# Nanobody replacements against a bacterial ABM enzyme

The target was a bacterial enzyme of the antibiotic biosynthesis monooxygenase (ABM) superfamily. The site lay where a helical stretch meets a β-strand, a surface mixing charged and hydrophobic side chains.

Target sequence: MAVIYEVSLSVDRAIEAEYRAWLDEHIRAMRALPGFTSAVLYDVLDPPPPAGQFAICVRYRVLDQAALETYLREHAPRMRAEGERRFAGRFRASRRVLRSIAAH

Starting nanobody: QVQLQESGGGLVQPGGSLRLSCAASGSNARILDAGWYRQAPGKQREQVATIYSSGSTEYADSVKGRFTISRDNAKNTVYLQMNSLKPEDTAVYYCNAYLQLSRYTWRDSWGQGTQVTVSS

Predicted starting complex, target first:
Amino acid sequence: MAVIYEVSLSVDRAIEAEYRAWLDEHIRAMRALPGFTSAVLYDVLDPPPPAGQFAICVRYRVLDQAALETYLREHAPRMRAEGERRFAGRFRASRRVLRSIAAH
Amino acid sequence: QVQLQESGGGLVQPGGSLRLSCAASGSNARILDAGWYRQAPGKQREQVATIYSSGSTEYADSVKGRFTISRDNAKNTVYLQMNSLKPEDTAVYYCNAYLQLSRYTWRDSWGQGTQVTVSS
């Protein structure tokens, strides 16, 4: 059963161009991981971000929960560390996992 | 709400030692990965040390052999032992942790910082 791995980001606007360029490359690296089948990048319109920041959201489609658990165990510390090394203190992230239960 | 609280900063002479602590307060949040970062005036925040849920550690080259990161899972606390301190280590030190809030929810969290000043 496919799952959505959702990453919500709030980022200092002063680094917007650099952060967006880095994020595109980061998403491509994530898409190369086993079981990561697609990614969609969103601007967040509501709630509005705090002043001086912009808000974006990435939703990765993952083949199943087992593939996500492998990612979280074996790759996530490294992938998270890349952003922290470059942009520590200039962004905040939160994450959740979603499963589709119906389509309408 | 989960908060990270740093302690142990202060003024110390060159060659001295300090031990920083970072505790996660609030119900149901568990530290998975955690680390210490520092920011000197006019400089970007930089990684100092990271400890992963596996127990693996990483250090910035500038602190290897002098600093040791450790954790106490029962107290939900991460420590940084800083030995052989130099004036270049003067900075605000921030705790960062990847927290598990539920089986399916995680959040990066930052402390407010603690000042470390190394001067004669």

All structures and outcomes here come from computed predictions, not from measurements. Numbering is sequential along each chain, with no antibody scheme. Each mutant was made from, and compared with, the best design so far, called the working design.

## 1. Y98F

When Y98F was modeled, the complex was destabilized. Y98, in the binder's CDR3, had rested against target R80 and R95, but the mutant had no reliable placement. Phenylalanine keeps the ring and drops the hydroxyl, so a polar tip may matter between these arginines. Y98 stayed.

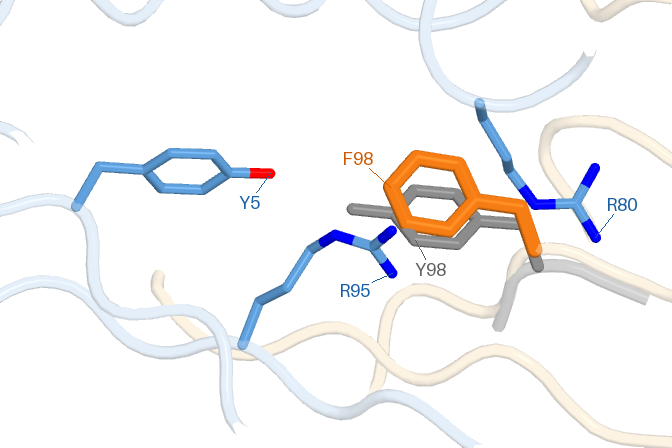
Y98F near target Y5, R80 and R95, with the old side chain in gray, the new one in orange and target residues in blue. Each close-up shows one of several predicted models, with close polar atoms joined by dashes; the text goes by what most predictions agree on, which may be fewer bonds.

## 2. Y52W

Carrying Y52W, the binder improved in predicted binding. In CDR2, tyrosine had touched target P77, whereas tryptophan lay against A81 and R85, further along the helix. Its broader ring plausibly suits a small alanine beside a long arginine.

Other contacts shifted too. Binder Y37 and Y98 gained hydrogen bonds to target E84 and R95, respectively, and binder E58 settled against R85. Binder R45 and W110 left target A88, and binder D108 lost its salt bridge to R95. The gain may therefore reflect the whole rearrangement. This mutant became the working design.

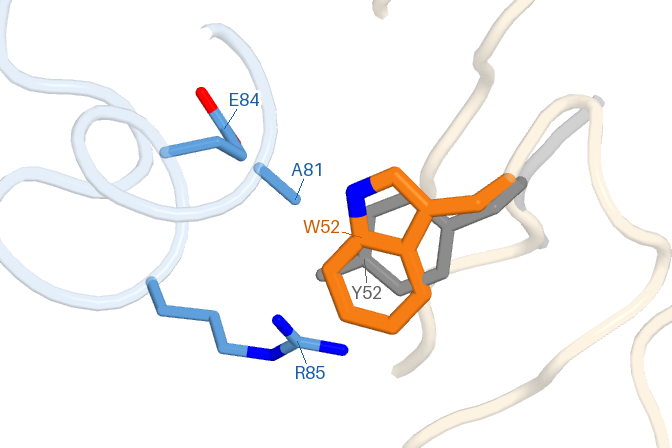
Y52W with target A81, E84 and R85, the old binder superimposed on the new pose.

## 3. R103F

With R103F adopted, the target was predicted to be held far more weakly. CDR3 residue R103 had formed a salt bridge with target E69, and the mutant could not be positioned with confidence. An uncharged ring cannot pair with a carboxylate, which probably explains the loss. R103 was kept.

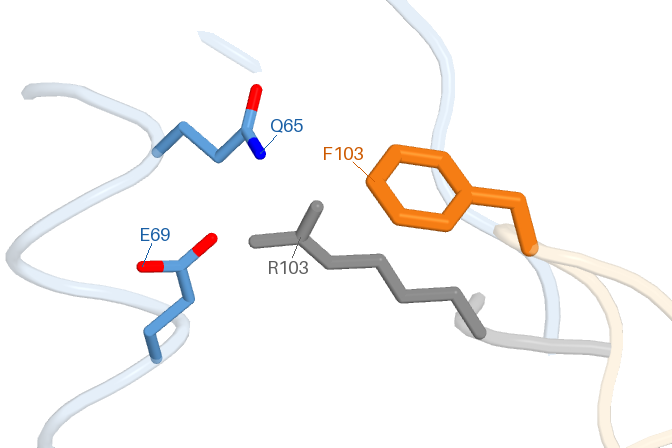
R103F beside target Q65 and E69.

## 4. E58Y

Next to the working design, the E58Y mutant was predicted to bind far worse. E58, in CDR2, had both leaned on target R85 and paired with its charge. Tyrosine can stack against arginine, but no dependable binding mode emerged, suggesting that a ring was a poor substitute for the acid. E58 remained.

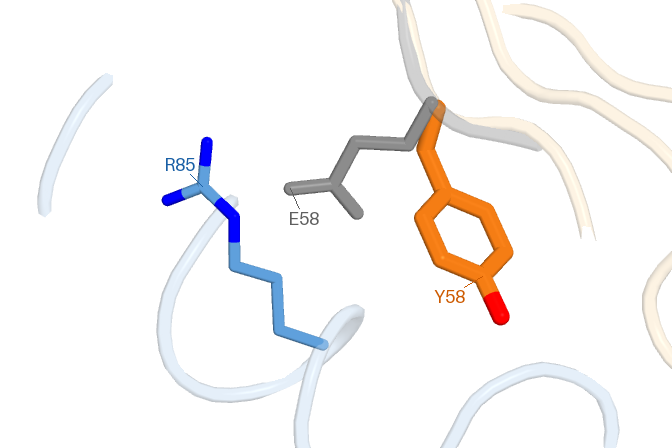
E58Y and target R85, with the mutant overlaid on the earlier design's pose.

## 5. D33E

Modeling D33E left the complex greatly destabilized. D33, in CDR1, had made a salt bridge to target R80, and the mutant's position was uncertain. Glutamate retains the charge but adds a methylene, so this pairing may tolerate little extra reach. The replacement was dropped.

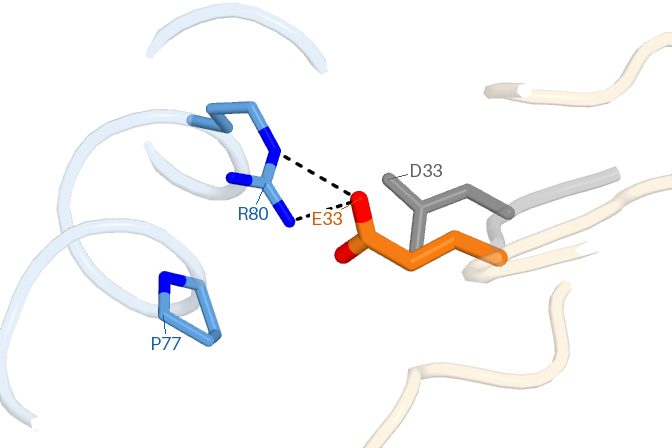
D33E near target P77 and R80.

## 6. D33N

With D33N, the binder was severely impaired in predicted binding. Asparagine is about the size of aspartate but neutral, so it cannot form the salt bridge to target R80, and again no trustworthy pose appeared. Together with D33E, this suggested that both charge and length mattered. D33 stayed.

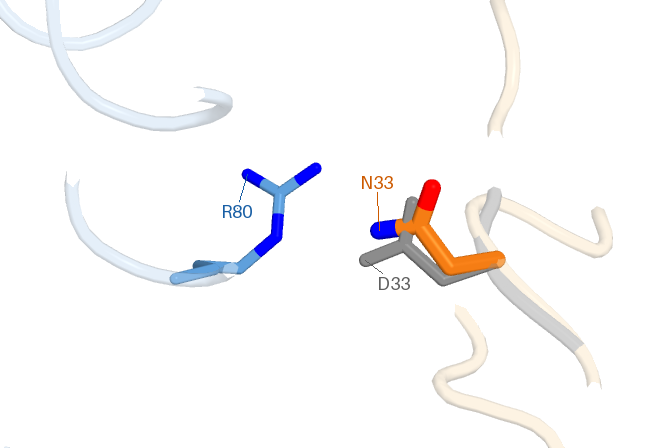
D33N and target R80, with the mutant superimposed on the earlier design's pose.

## 7. R107Y

Adopting R107Y gave a much weaker predicted hold on the target. R107, in CDR3, had lain against S94 on the target's strand, while the mutant found no convincing placement. That modest contact hardly explains so large an effect, though arginine's flexibility or charge may have mattered. R107 was retained.

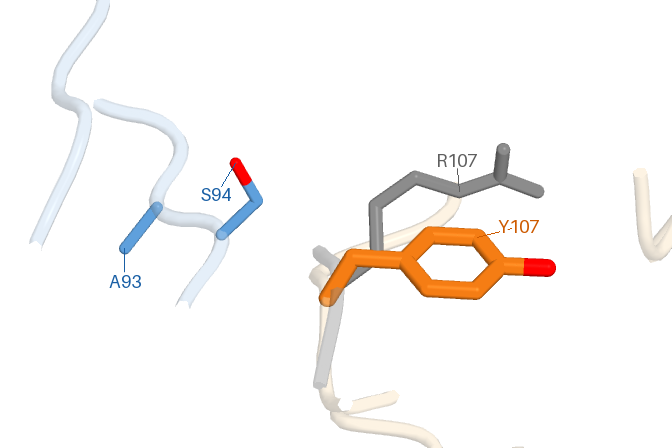
R107Y alongside target A93 and S94.

## 8. Y98F

Against the working design, which now carried W52, Y98F was predicted to bind far worse. In this background, binder Y98 hydrogen-bonded to target R95 as well as contacting it and R80. Phenylalanine cannot make that side-chain bond, and its pose was unreliable. The added bond may be why this replacement cost more than in mutant 1. Y98 stayed.

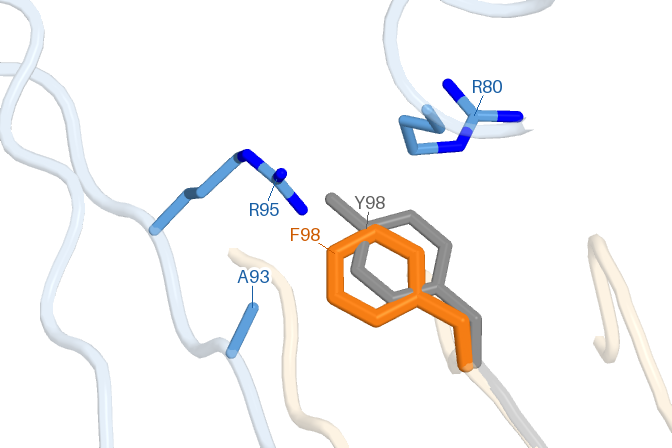
Y98F with target R80, A93 and R95, the mutant laid over the earlier design's pose.

## 9. D108E

When D108E was modeled, the complex was strongly destabilized. CDR3 residue D108 had nestled against target R92 and A93, with a backbone-to-backbone hydrogen bond to A93. The mutant yielded no credible arrangement. Since the charge was unchanged, the longer side chain probably fitted poorly so close to the strand. D108 was kept.

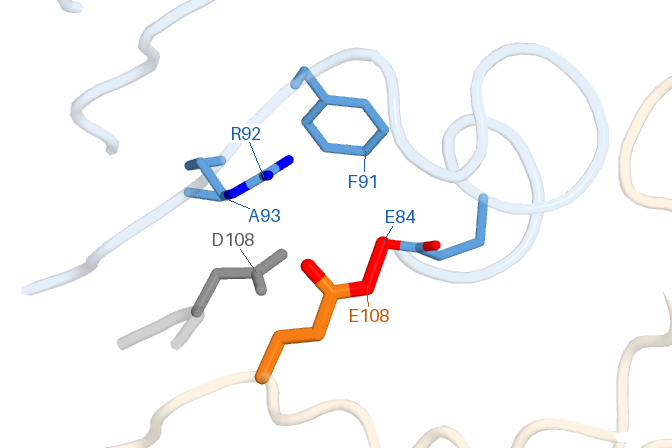
D108E among target E84, F91, R92 and A93.

## 10. T105Y

Carrying T105Y, the binder showed improved predicted binding. This CDR3 position only grazed target R95 and R96, both before and after, so the contacts do not explain the gain. Tyrosine is comfortable in extended backbone conformations and might have helped the loop lie along the strand, but that is speculation. Y105 joined W52 in the working design.

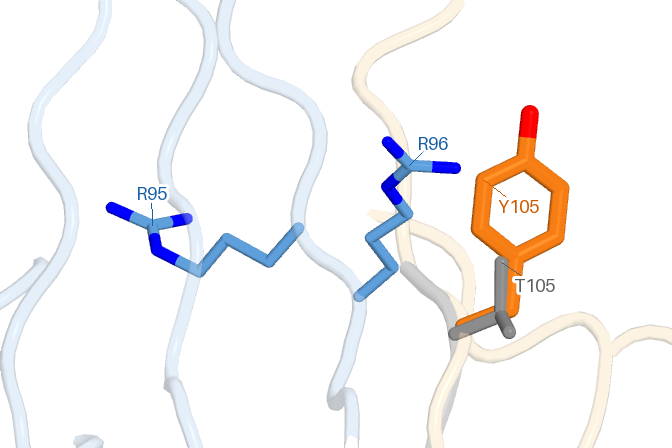
T105Y near target R95 and R96.

## 11. Y98E

With Y98E in place, the predicted grip on the target was far weaker. An acid might seem a natural partner for target R80 and R95, yet it replaced the ring that touched both and the hydroxyl that bonded to R95. No reliable pose resulted. Alongside Y98F, this suggested that the position needed ring and hydroxyl together, and Y98 remained.

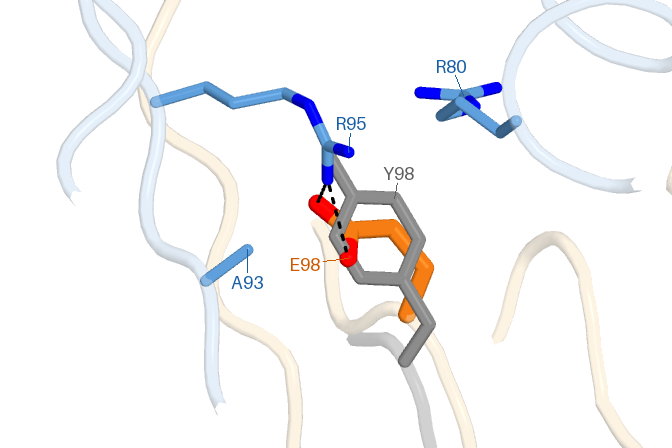
Y98E with target R80, A93 and R95.

## 12. R107F

Next to the working design, the R107F mutant bound far worse in the prediction. Phenylalanine preserved the contact with target S94, but binder Y37 lost its packing against target G89, and binder E58 its packing against R85. Touching S94 was evidently not enough. Both aromatics tried here fared badly, perhaps by disturbing how the binder was seated. R107 stayed.

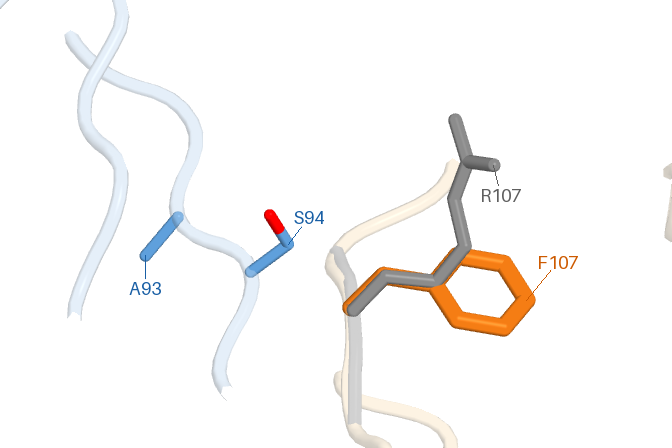
R107F beside target A93 and S94.

## 13. N96T

Modeled with N96T, the complex was stabilized. Binder N96, at the base of CDR3, had only brushed target E84, and threonine made no lasting contact. Binder E58 also lost its packing against R85, although their salt bridge remained. No new contact accounts for the gain, but β-branched threonine favors strands and may have steadied the loop's base. T96 joined W52 and Y105 in the working design.

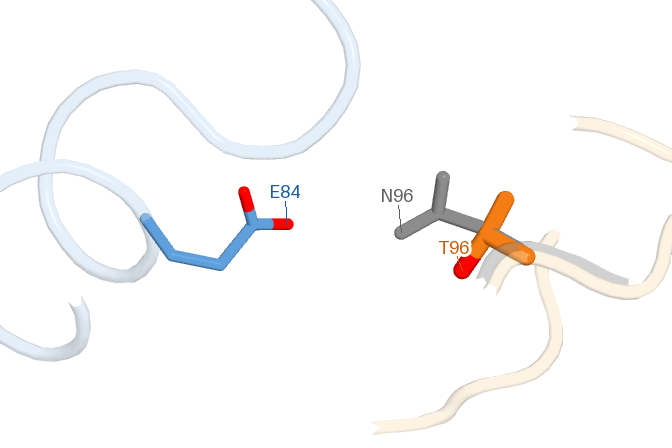
N96T near target E84.

## 14. Y104R

Bearing Y104R, the binder was heavily impaired in predicted binding. Y104, in CDR3, had hydrogen-bonded to target Q65 and E69 and pressed against both, along with L72 and V97. Arginine kept the Q65 bond and V97 contact but engaged neither L72 nor, despite its opposite charge, E69. Binder E58 regained its packing against R85, to no avail. This partly hydrophobic patch seemed to prefer a ring with a polar tip, and Y104 was kept.

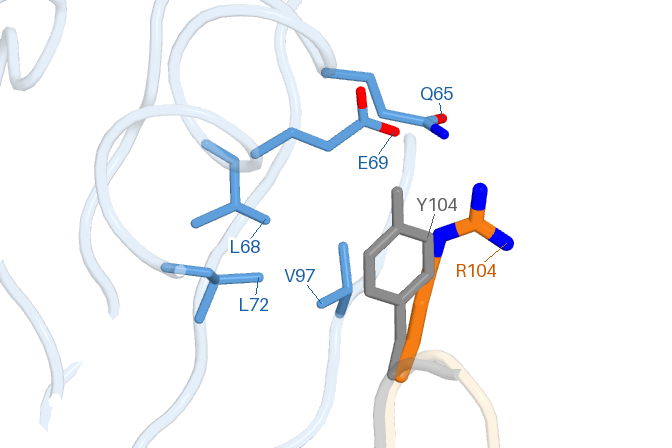
Y104R with target Q65, L68, E69, L72 and V97.

## 15. D108L

With D108L adopted, the target was expected to be held much more weakly. Binder D108 had by now a further hydrogen bond to the backbone of target A93. Leucine lost this and the R92 contact, keeping the backbone-to-backbone bond while lying against E84, F91 and A93.

Binder Y37 lost its hold on target G89, and binder W52 gained P77 but left E84. The new hydrophobic packing apparently could not repay the lost polar bond and the shifts around it. D108 remained.

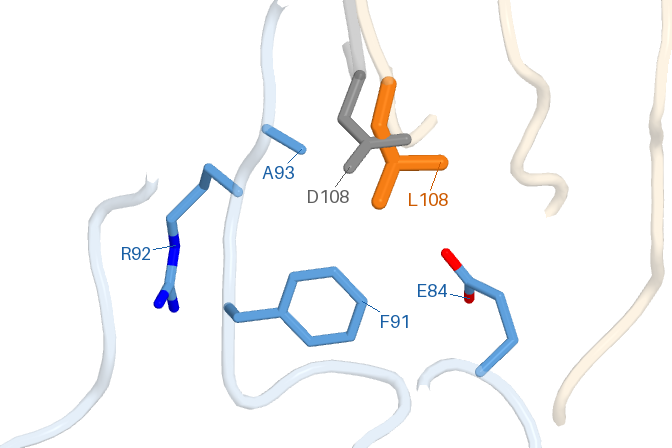
D108L among target E84, F91, R92 and A93.

## 16. Y104V

Compared with the working design, the Y104V mutant was predicted to bind worse. Valine touched target V97 and formed a backbone hydrogen bond with it, while binder D108 gained packing against A93. However, the contacts with Q65, E69 and L72 vanished. Valine was probably too short to span helix and strand, though it cost less than arginine. Y104 stayed.

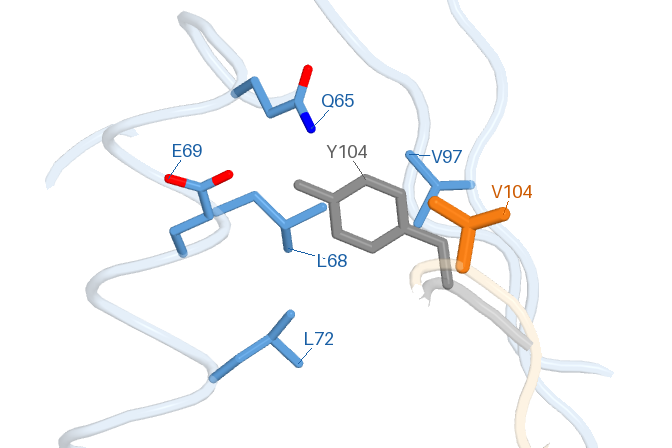
Y104V with target Q65, L68, E69, L72 and V97.

## 17. E58G

When E58G was modeled, the complex lost stability. Removing this CDR2 side chain erased the salt bridge to target R85, and binder W52 also lost contact with that arginine. The acid may therefore help hold R85 against the tryptophan. Glycine was less harmful than tyrosine, perhaps because it added no bulk, but E58 was retained.

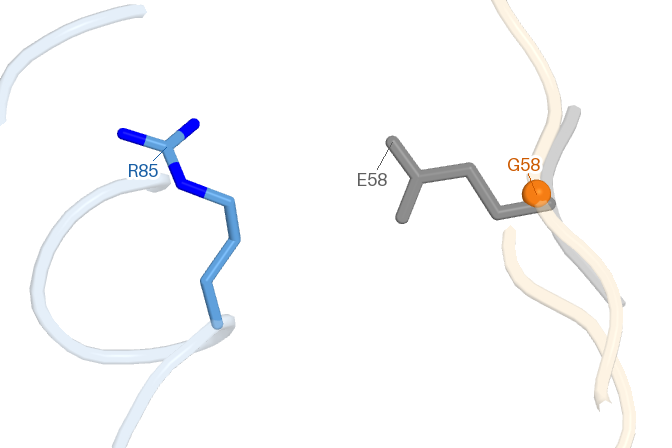
E58G beside target R85.

## 18. Y105F

Carrying Y105F, the binder was essentially unchanged in predicted binding. Like tyrosine, phenylalanine only skimmed target R95 and R96. The hydroxyl thus appeared dispensable here, unlike at binder position 98, and the earlier gain over threonine may have come from the ring. The working design kept Y105.

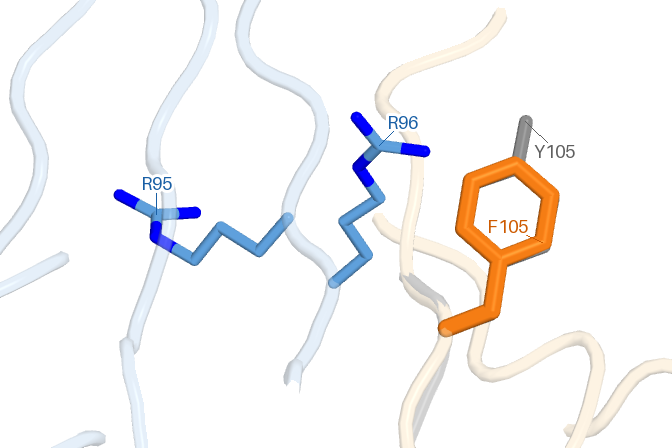
Y105F near target R95 and R96.

## 19. D108T

Adopting D108T gave a far weaker predicted hold on the target. Threonine made no persistent contact, giving up aspartate's packing against target R92 and its bonds to A93. Binder Y37 also lost its hydrogen bonds to target E84 and the G89 backbone. With longer, hydrophobic and branched replacements all faring badly, aspartate's combination of short reach and carboxylate seemed important. D108 stayed.

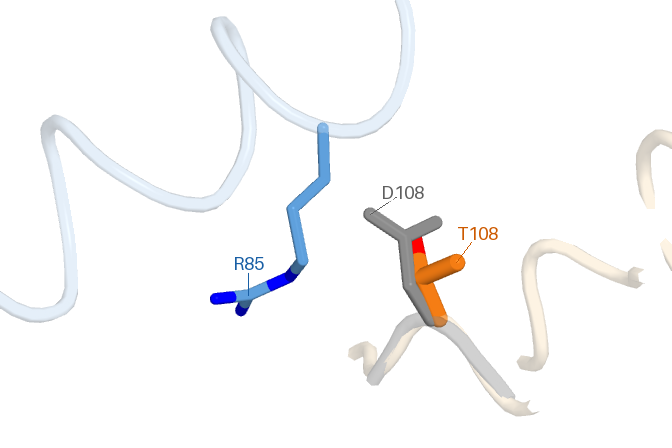
D108T with target R85, the old binder overlaid on the new pose.

## What the predictions favor

The best design was mutant 13, carrying Y52W, N96T and T105Y. It was predicted to bind far better than the starting nanobody, with a confidently modeled interface.

Final sequence: QVQLQESGGGLVQPGGSLRLSCAASGSNARILDAGWYRQAPGKQREQVATIWSSGSTEYADSVKGRFTISRDNAKNTVYLQMNSLKPEDTAVYYCTAYLQLSRYYWRDSWGQGTQVTVSS

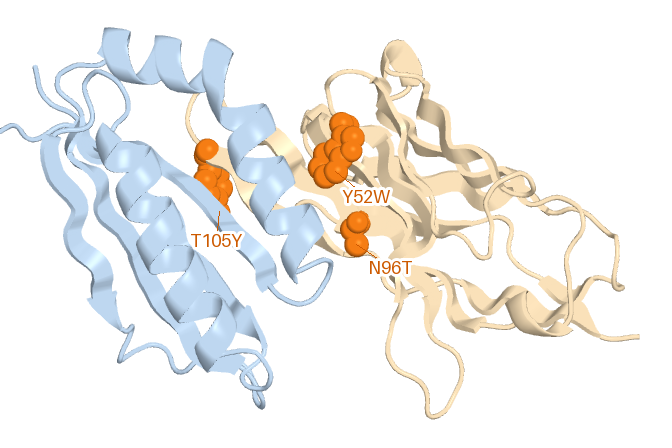
The final complex, with the target in pale blue, the binder in pale orange and side chains that differ from the start as orange spheres.

Along the target's helices, the predictions favor matched charges: binder D33 against R80, E58 against R85 and R103 against E69. They also favor well-placed aromatics. Binder W52 covered target A81, E84 and R85, while Y98 and Y104 bridged helix and strand, each combining a ring with a hydrogen-bonding tip.

Along the target's strand, they favor close backbone pairing, with binder W106 bonded to R95 and the short, acidic D108 to A93, and with arginine kept at binder position 107. Binder W106 also covered target L72 and V97, and framework residues Y37 and W110 met the region around target G89, although none of these three was varied. At the margins, threonine at binder position 96 and an aromatic at 105 were preferred, for reasons the contacts did not reveal.

The changes to avoid, by these predictions, are removing a paired charge, lengthening D33 or D108, putting leucine or threonine at 108 or an aromatic at 107, and stripping Y98 of its hydroxyl. Trading the ring of Y98 or Y104 for a charge is also disfavored, even when an opposite charge lies nearby on the target.